# Mutating a minibinder against Archaeoglobi Cas4

The target is the CRISPR-associated exonuclease Cas4 from Archaeoglobi, possibly a single domain of it: MVMIDVSDVSQYLYCPRKIYFMKVMGLRILKPKMQMGKDIHEKIYSKLRRRKKIWRNNAEVLENVYLESERYGIRGFVDALIKYGEEIIPVDVKYTRFDDIFYNWKMQLVAYAVLVEENFKCVVKRVLVYLTETKEWKEIRIFPEDKKALKRIISKIEEIIAEEKCPRVVKSKKCGYCEVSKICH

The starting design is a helical minibinder of 64 residues: MSELIEEMIRKAEEAVENGEDPVEAAQKVLRELKKNGFSDIQIEKLAKTIMAILMEAARRRKQQ

Folding the sequences together gives this model.
Amino acid sequence: MVMIDVSDVSQYLYCPRKIYFMKVMGLRILKPKMQMGKDIHEKIYSKLRRRKKIWRNNAEVLENVYLESERYGIRGFVDALIKYGEEIIPVDVKYTRFDDIFYNWKMQLVAYAVLVEENFKCVVKRVLVYLTETKEWKEIRIFPEDKKALKRIISKIEEIIAEEKCPRVVKSKKCGYCEVSKICH
Amino acid sequence: MSELIEEMIRKAEEAVENGEDPVEAAQKVLRELKKNGFSDIQIEKLAKTIMAILMEAARRRKQQ
């Protein structure tokens, strides 16, 4: 079975045809990457780590963590994980100016939550999101009904891939922002 | 430069230990970094570590 990338969840919710073009037809869409500042970052980060040791209950941050879940059939990179006692809090970094696509974004966060739960044998109650444009943090709570919705979305994505059939969609204003609009009818 | 960041974080830790919400405290630190000329990339890289430190401070307060 082919594992679904976490990004496929948000892409599907944006438009099911994006799954068809990306996964069935094999198109690649480049994503923004974080860059620069490694040397300055390392100096600051090393000093902060030393302060964490002084406090005895170290605040640990793991970055760019690759996780898989066979149970959900998904895989992906989580931008960061923060340890908070026995809780692990996933962190997602967003480079968006708009929050009107919040549902597809929330389901991506739910996918990160189940990845962490499966790999660390814990319960994820919340995810933290850093919005780079506004430099704000948001806390998003994760509920059991969100996980049920995620399973349904994953099943739909698996159906598109297995059937290799272009889904029927209604053209909308979102098509103006779509990376595959040039080849979509 | 690192001394400034350490002082900002120390003050935020004290605020959290005294009852401030760690998310709000983190946002204040990020605003101060911006005012002090740190780039968006520098702030982004620090944001996760700052949040982790302030969440730990909040956890320590709850254990008392």
């Amino acid at each position: 079975m082919v594992m679904i990338d976490v990004s496929d969840v948000s892409q599907y919710l944006y438009c099911p045809r994006k799954i068809y073009f990306m996964k069935v037809m094999g198109l690649r869409i480049l994503k923004p990457k974080m860059q620069m500042g490694k040397d300055i970052h390392e100096k600051i980060y090393s000093k902060l780590r030393r302060r964490k040791k002084i406090w005895r209950n170290n605040a640990e941050v793991l970055e760019n963590v690759y996780l898989e879940s066979e149970r959900y059939g998904i895989r992906g990179f989580v931008d960061a994980l923060i340890k908070y006692g026995e809780e692990i809090i996933p962190v997602d970094v967003k480079y968006t100016r708009f929050d009107d696509i919040f549902y597809n974004w929330k389901m991506q966060l739910v996918a990160y939550a189940v990845l962490v739960e499966e790999n660390f044998k814990c319960v994820v109650k919340r995810v933290l999101v850093y919005l780079t444009e506004t430099k704000e943090w948001k806390e998003i709570r994760i509920f059991p009904e969100d996980k049920k919705a995620l399973k349904r979305i994953i099943s739909k994505i698996e159906e598109i891939i297995a059937e290799e059939k272009c889904p029927r969609v209604v053209k909308s204003k979102k098509c103006g922002y779509c990376e595959v609009s040039k080849i979509c009818h | 430069m690192s001394e400034l960041i350490e002082e900002m974080i120390r003050k935020a830790e004290e605020a959290v230990e005294n009852g401030e919400d760690p998310v709000e405290a983190a946002q204040k630190v990020l605003r101060e970094l911006k005012k002090n000329g740190f780039s968006d990339i520098q702030i982004e890289k620090l944001a996760k570590t700052i949040m982790a430190i302030l969440m730990e401070a909040a956890r320590r307060r709850k254990q008392q």

The binder initially lays helices 2 and 3 across the target's strands and nearby loops. There the target offers nonpolar and aromatic side chains, including I82, Y84, L128, Y130 and W137, along with Y95 and the positively charged K135. All structures and binding outcomes here come from computation, and none has been measured in an experiment.

## Trial 1: K48->T

Binder K48, in helix 3, rests against target A80. With threonine there, predicted binding is stronger, and the variant becomes the current lead. T48 meets target V61 and I82, a nonpolar patch that probably suits a short, branched side chain better than a long, charged one.

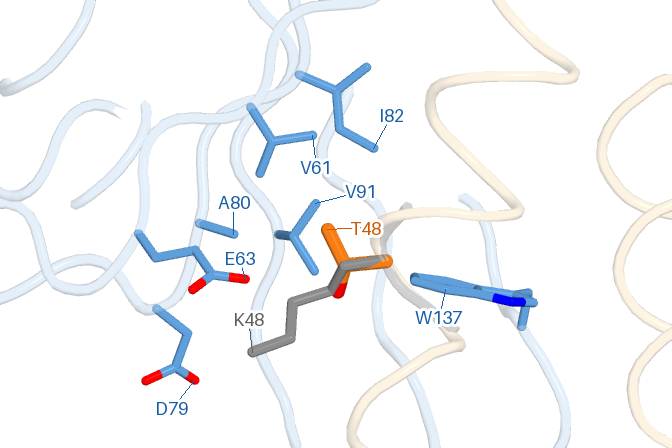
K48->T near target V61, A80 and I82, with the old side chain gray, the new one orange and target residues blue. Only one of the repeated predictions is pictured each time, with dashes for its possible hydrogen bonds; a bond that most other predictions lack is treated as absent in the text.

## Trial 2: E56->R

In the current lead, E56 of helix 3 lies against target N57 and A59. Reversing its charge brings a large predicted loss, so glutamate stays. The variant cannot be placed reliably on the target, which leaves no contacts to explain the result.

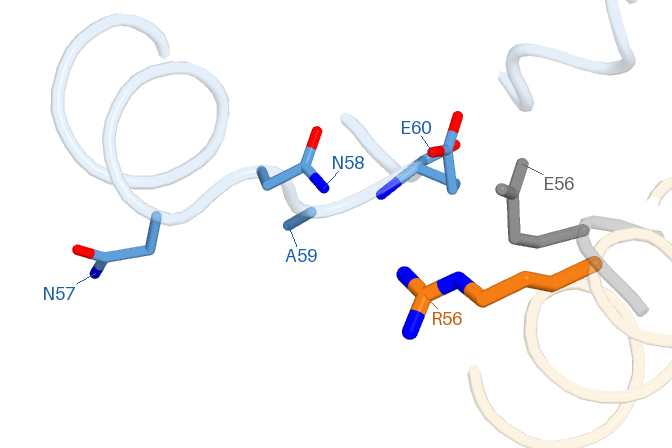
E56->R beside target N57, A59 and E60.

## Trial 3: S2->A

Binder S2, at the start of helix 1, has no consistent contact with the target. Predicted binding is weaker with alanine, and serine is kept. A2 finds no steady partner either, so the contacts offer no explanation. Serine often stabilizes the beginning of a helix, which may matter here.

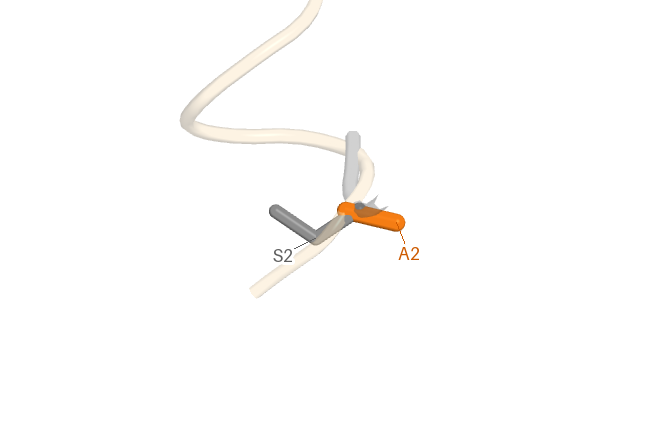
S2->A, with no target residue near enough to draw.

## Trial 4: E6->M/E13->R/Q27->E/I53->P

Binder E6 grazes target R56, while E13 forms a salt bridge with it and a hydrogen bond with target N57. Binder Q27 touches target W137 and hydrogen-bonds to its backbone, and I53 leans on target I54.

The combination gives much weaker predicted binding and is dropped. No dependable pose emerges. Proline probably disrupts helix 3, and R13 may repel target R56, but the effects cannot be separated.

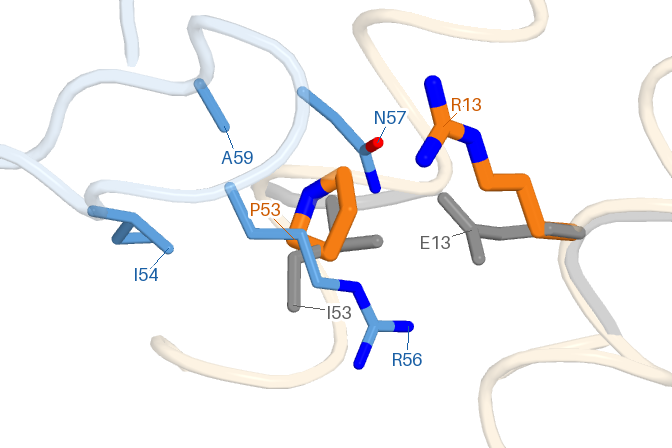
I53->P and E13->R, overlaid on the earlier pose, near target I54, R56 and N57.

## Trial 5: Q27->T/K45->G/M55->L/R60->E

Binder Q27, in helix 2, hydrogen-bonds to the backbone of target W137. In helix 3, K45 has no regular partner, M55 touches target I82 and Y84, and R60 brushes target N57. The result is a predicted gain, and all four mutations enter the current lead.

T27 keeps the backbone bond and adds contact with target E136. L55 retains methionine's partners, while binder G45 and E60 make no steady contact. The pose shifts, bringing binder V23, A26 and L30 onto target W137, at the cost of contacts that include the salt bridge from E13 to target R56. Closer seating of helix 2 may explain the gain, though no single mutation can be credited.

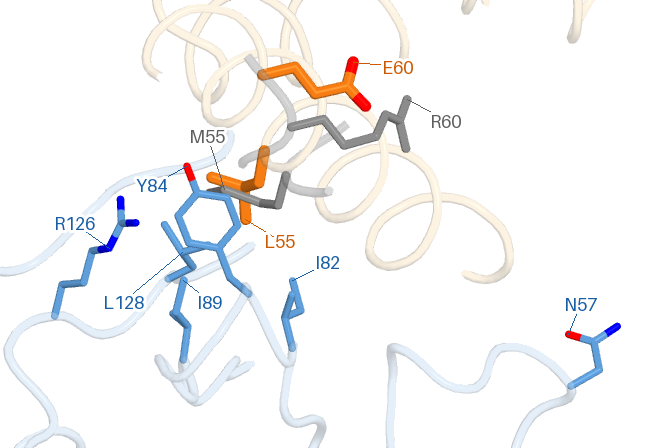
M55->L and R60->E, with target N57, I82 and Y84.

## Trial 6: L55->F

Binder L55 sits against target I82 and Y84. Phenylalanine makes predicted binding much weaker, so leucine remains. The ring contacts target I89 and R126 instead, and the binder moves. Since methionine and leucine both reach the original partners, the rigid ring is probably too bulky for that spot.

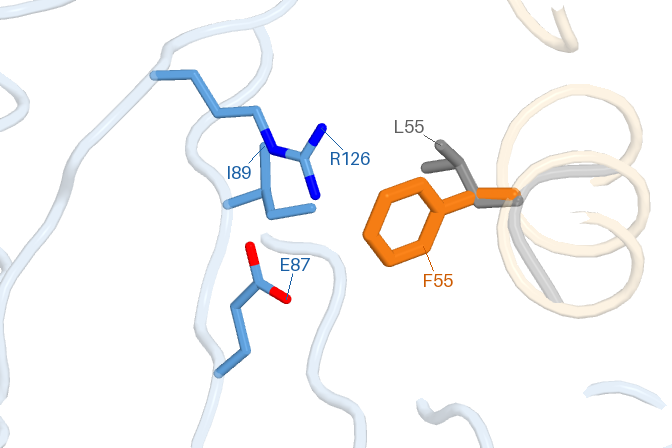
L55->F near target I89 and R126, with the old binder overlaid on the new pose.

## Trial 7: G45->Y/R59->L

Binder G45 lacks a steady partner, and R59, late in helix 3, touches target Y84 and G85. Predicted binding is essentially unchanged, and the current lead stands.

The new tyrosine reaches target G37, H41 and I44, while L59 keeps only Y84. Binder I53 also picks up target W55. The mutations may offset each other, or both may matter little: extra contacts alone do not guarantee a predicted gain.

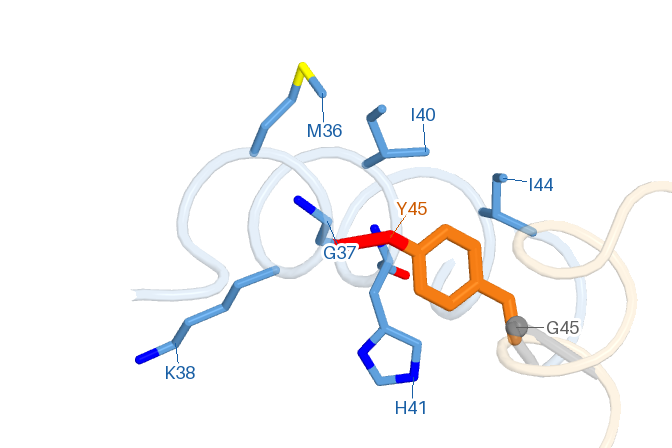
G45->Y near target G37, H41 and I44, with the old binder overlaid on the new pose.

## Trial 8: V23->Y/T27->Q/G45->F/T48->K

Binder V23 touches target W137, and T27 bonds to that residue's backbone while contacting target E136. Binder G45 has no regular contact, and T48 rests on target V61 and I82.

A large predicted loss follows, and the set is discarded. The binder's placement is uncertain. Restoring K48 undoes the favorable mutation of trial 1 and plausibly contributes, although the two new rings or the return to Q27 could also be involved.

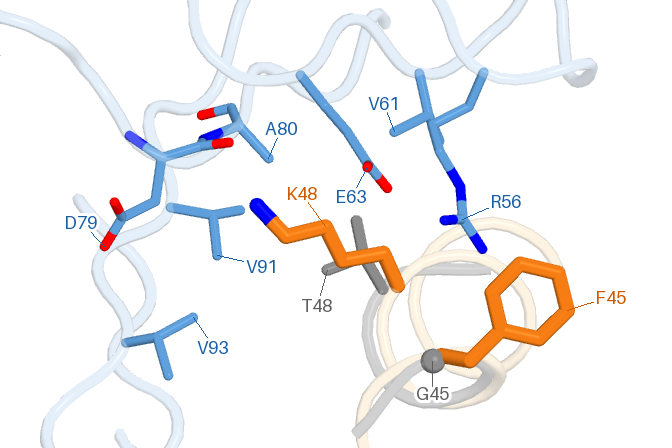
T48->K and G45->F, overlaid on the earlier pose, near target V61, E63 and A80.

## Trial 9: R31->F/T49->V

Binder R31, in helix 2, forms a salt bridge with target E136 and a hydrogen bond to the backbone of target T134. T49, in helix 3, has no stable contact. Predicted binding weakens, and neither mutation is kept.

F31 lies against target K135 but can make neither polar interaction, which may account for the loss. V49 finds no steady partner, and binder L30 leaves target W137.

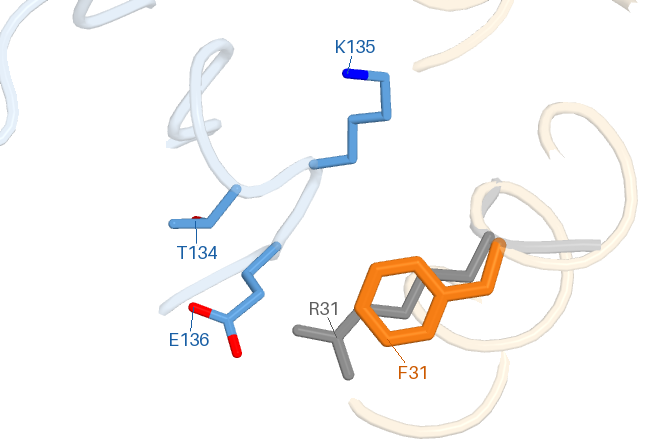
R31->F beside target T134, K135 and E136, with the old binder overlaid on the new pose.

## Trial 10: V23->I/D40->L/T49->S/E56->R

Binder V23 contacts target W137, and D40, in helix 3, pairs with the charge of target K135. Binder T49 has no steady partner, and E56 just reaches target Y84. Predicted binding is much weaker, leaving the current lead in place.

I23 adds target L128 and E139, and R56 forms a salt bridge with target E60. However, L40 only skims target T132 and K135, and S49 remains unengaged. Losing the D40 salt bridge is a plausible cause, as is E56->R, which was unfavorable alone in trial 2.

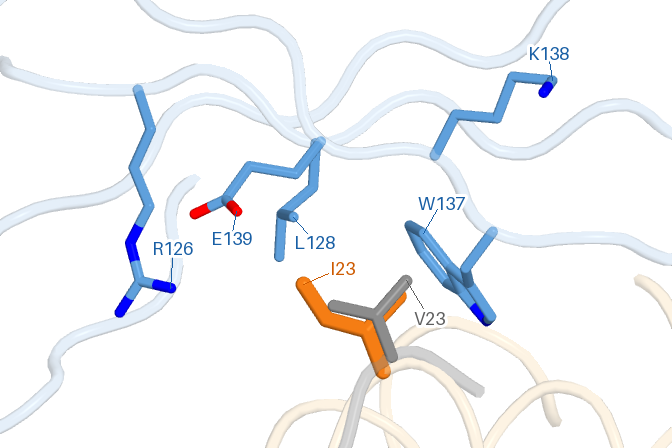
V23->I among target L128, W137 and E139.

## Trial 11: V23->L/A47->K

Binder V23 touches target W137 from helix 2, while A47 meets target Y130 and W137 from helix 3. The pair produces a large predicted loss and is set aside.

L23 spreads over target L128, W137, K138 and E139, and binder K47 adds target V93. The pose changes, separating binder E44 from target Y95 and binder L30 from W137. A long, charged lysine in alanine's small space may pry the surfaces apart, though L23 could share the blame.

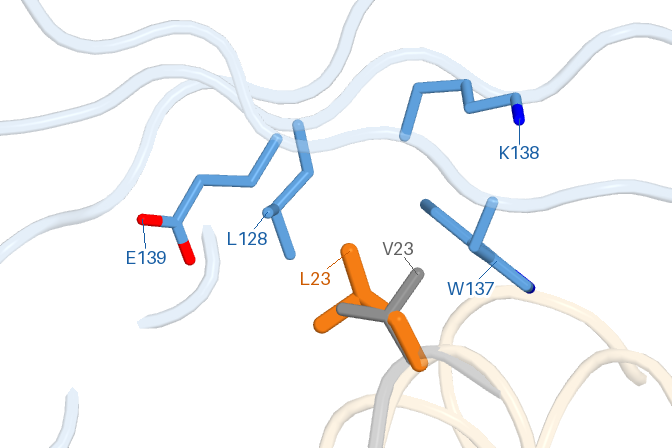
V23->L near target L128, W137, K138 and E139, with the old binder overlaid on the new pose.

## Trial 12: I43->V/A52->N

In binder helix 3, I43 lies along target K135 and A52 touches target I82. Predicted binding is much weaker, and both original residues stay. With no trustworthy pose, any reason is tentative: asparagine may bring a polar amide against a nonpolar surface, and valine may fall short of K135.

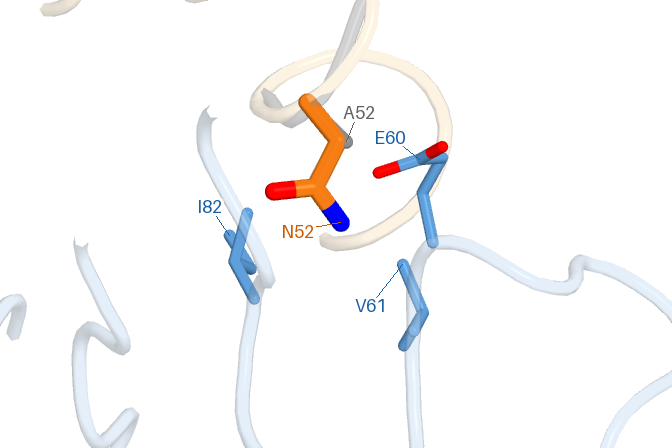
A52->N, overlaid on the earlier pose, near target E60, V61 and I82.

## Trial 13: M51->Q/A52->H

Binder M51 nestles among target I82, L128 and W137, and its neighbor A52 also touches I82. The outcome is a large predicted loss, so the current lead is retained. The model settles on no reliable arrangement. Both mutations add polarity opposite a hydrophobic patch, where shedding water is probably costly.

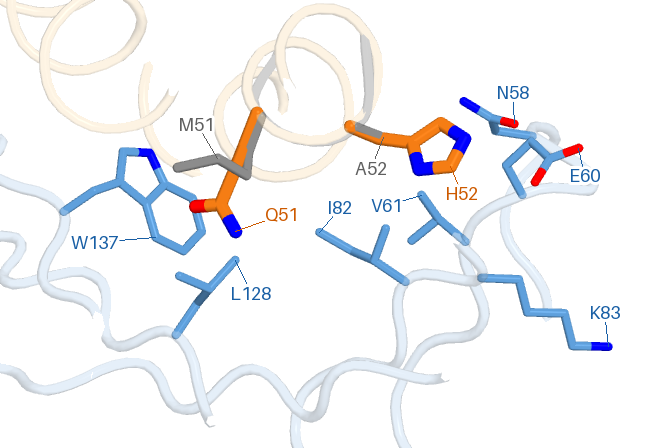
M51->Q/A52->H, overlaid on the earlier pose, near target V61, I82, L128 and W137.

## Trial 14: T27->K/G45->D

Binder T27 contacts target E136 and bonds to the backbone of target W137, while G45 has no consistent partner. This variant shows a predicted loss and is not carried forward.

K27 forms a salt bridge with E136 and touches W137, but the backbone bond is gone. D45 makes no steady contact. As the pose shifts, binder A26 and L30 leave W137, and R31 loses its bond to target T134. The new charge pair seems not to repay the looser fit of helix 2, though the role of D45 is unresolved.

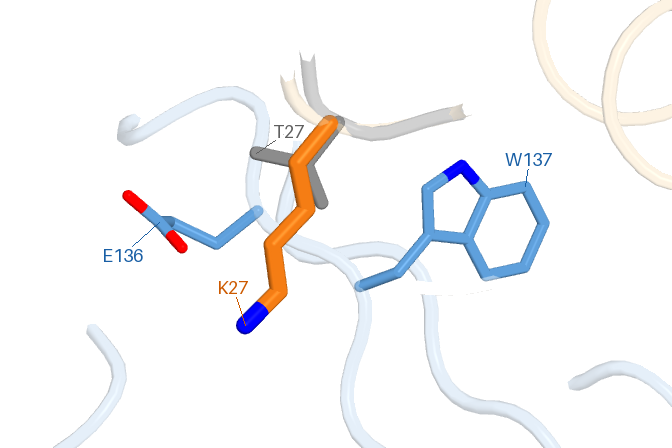
T27->K beside target E136 and W137, with the old binder overlaid on the new pose.

## Trial 15: R31->K/A52->L

Binder R31 engages target E136 and the backbone of target T134, and A52 touches only target I82. Predicted binding is stronger, and both mutations join the current lead.

K31 keeps the salt bridge but gives up the backbone bond. L52 extends across target I54, A59, E60, V61, I82 and Y84. Binder I5, I9 and L46 gain contact with target I44, L48 and H41, respectively, while binder T48 loses I82. Leucine probably fills space that alanine left empty, although neither mutation is tested alone.

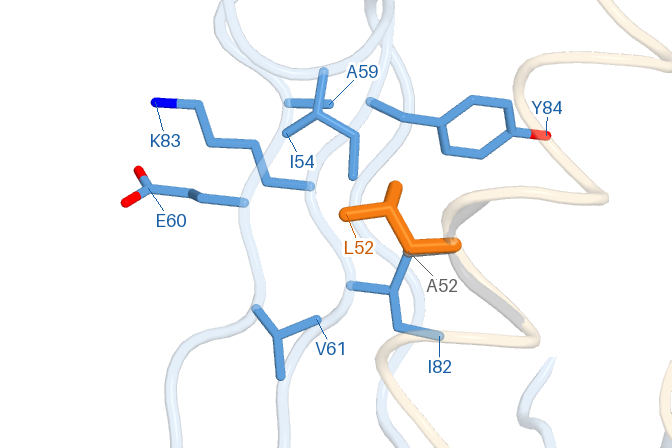
A52->L among target I54, V61, I82 and Y84, with the old binder overlaid on the new pose.

## The resulting design

The best design comes from trial 15. It carries Q27->T/R31->K/K45->G/K48->T/A52->L/M55->L/R60->E, has a confidently modelled interface, and is predicted to bind much more strongly than the start.

Its sequence is: MSELIEEMIRKAEEAVENGEDPVEAATKVLKELKKNGFSDIQIEGLATTIMLILLEAARERKQQ

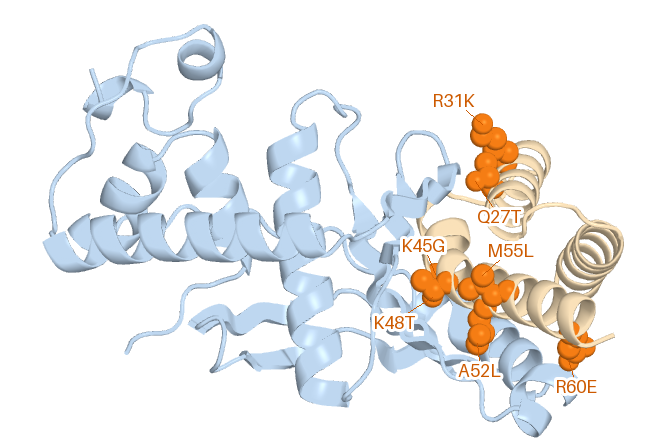
The whole final complex, with the target pale blue, the binder pale orange and side chains that differ from the start as orange spheres.

## What this target wants from a binder

The predictions favor a nonpolar center on helix 3, with binder M51, L52 and L55 around target I82, and compact A47 and T48 against target Y130, W137 and V61. On helix 2, they favor binder V23, A26 and L30 seated on W137, with T27 hydrogen-bonded to its backbone. Aliphatic I5, I9, L46 and I53 of the binder extend the interface onto the target's helices.

At the rim, the favored design matches polar partners: binder D40 with target K135, E44 with target Y95, and a positive residue at 31 with target E136. Binder E13 pairs with target R51, and binder E17 and E60 with target K53.

Single mutations argue against lysine at binder position 48, phenylalanine at 55, arginine at 56 and alanine at 2. Combined mutations suggest, less certainly, avoiding polar residues at 51 and 52, lysine at 27 or 47, proline within helix 3, and nonpolar replacements for the salt-bridging residues at 31 and 40.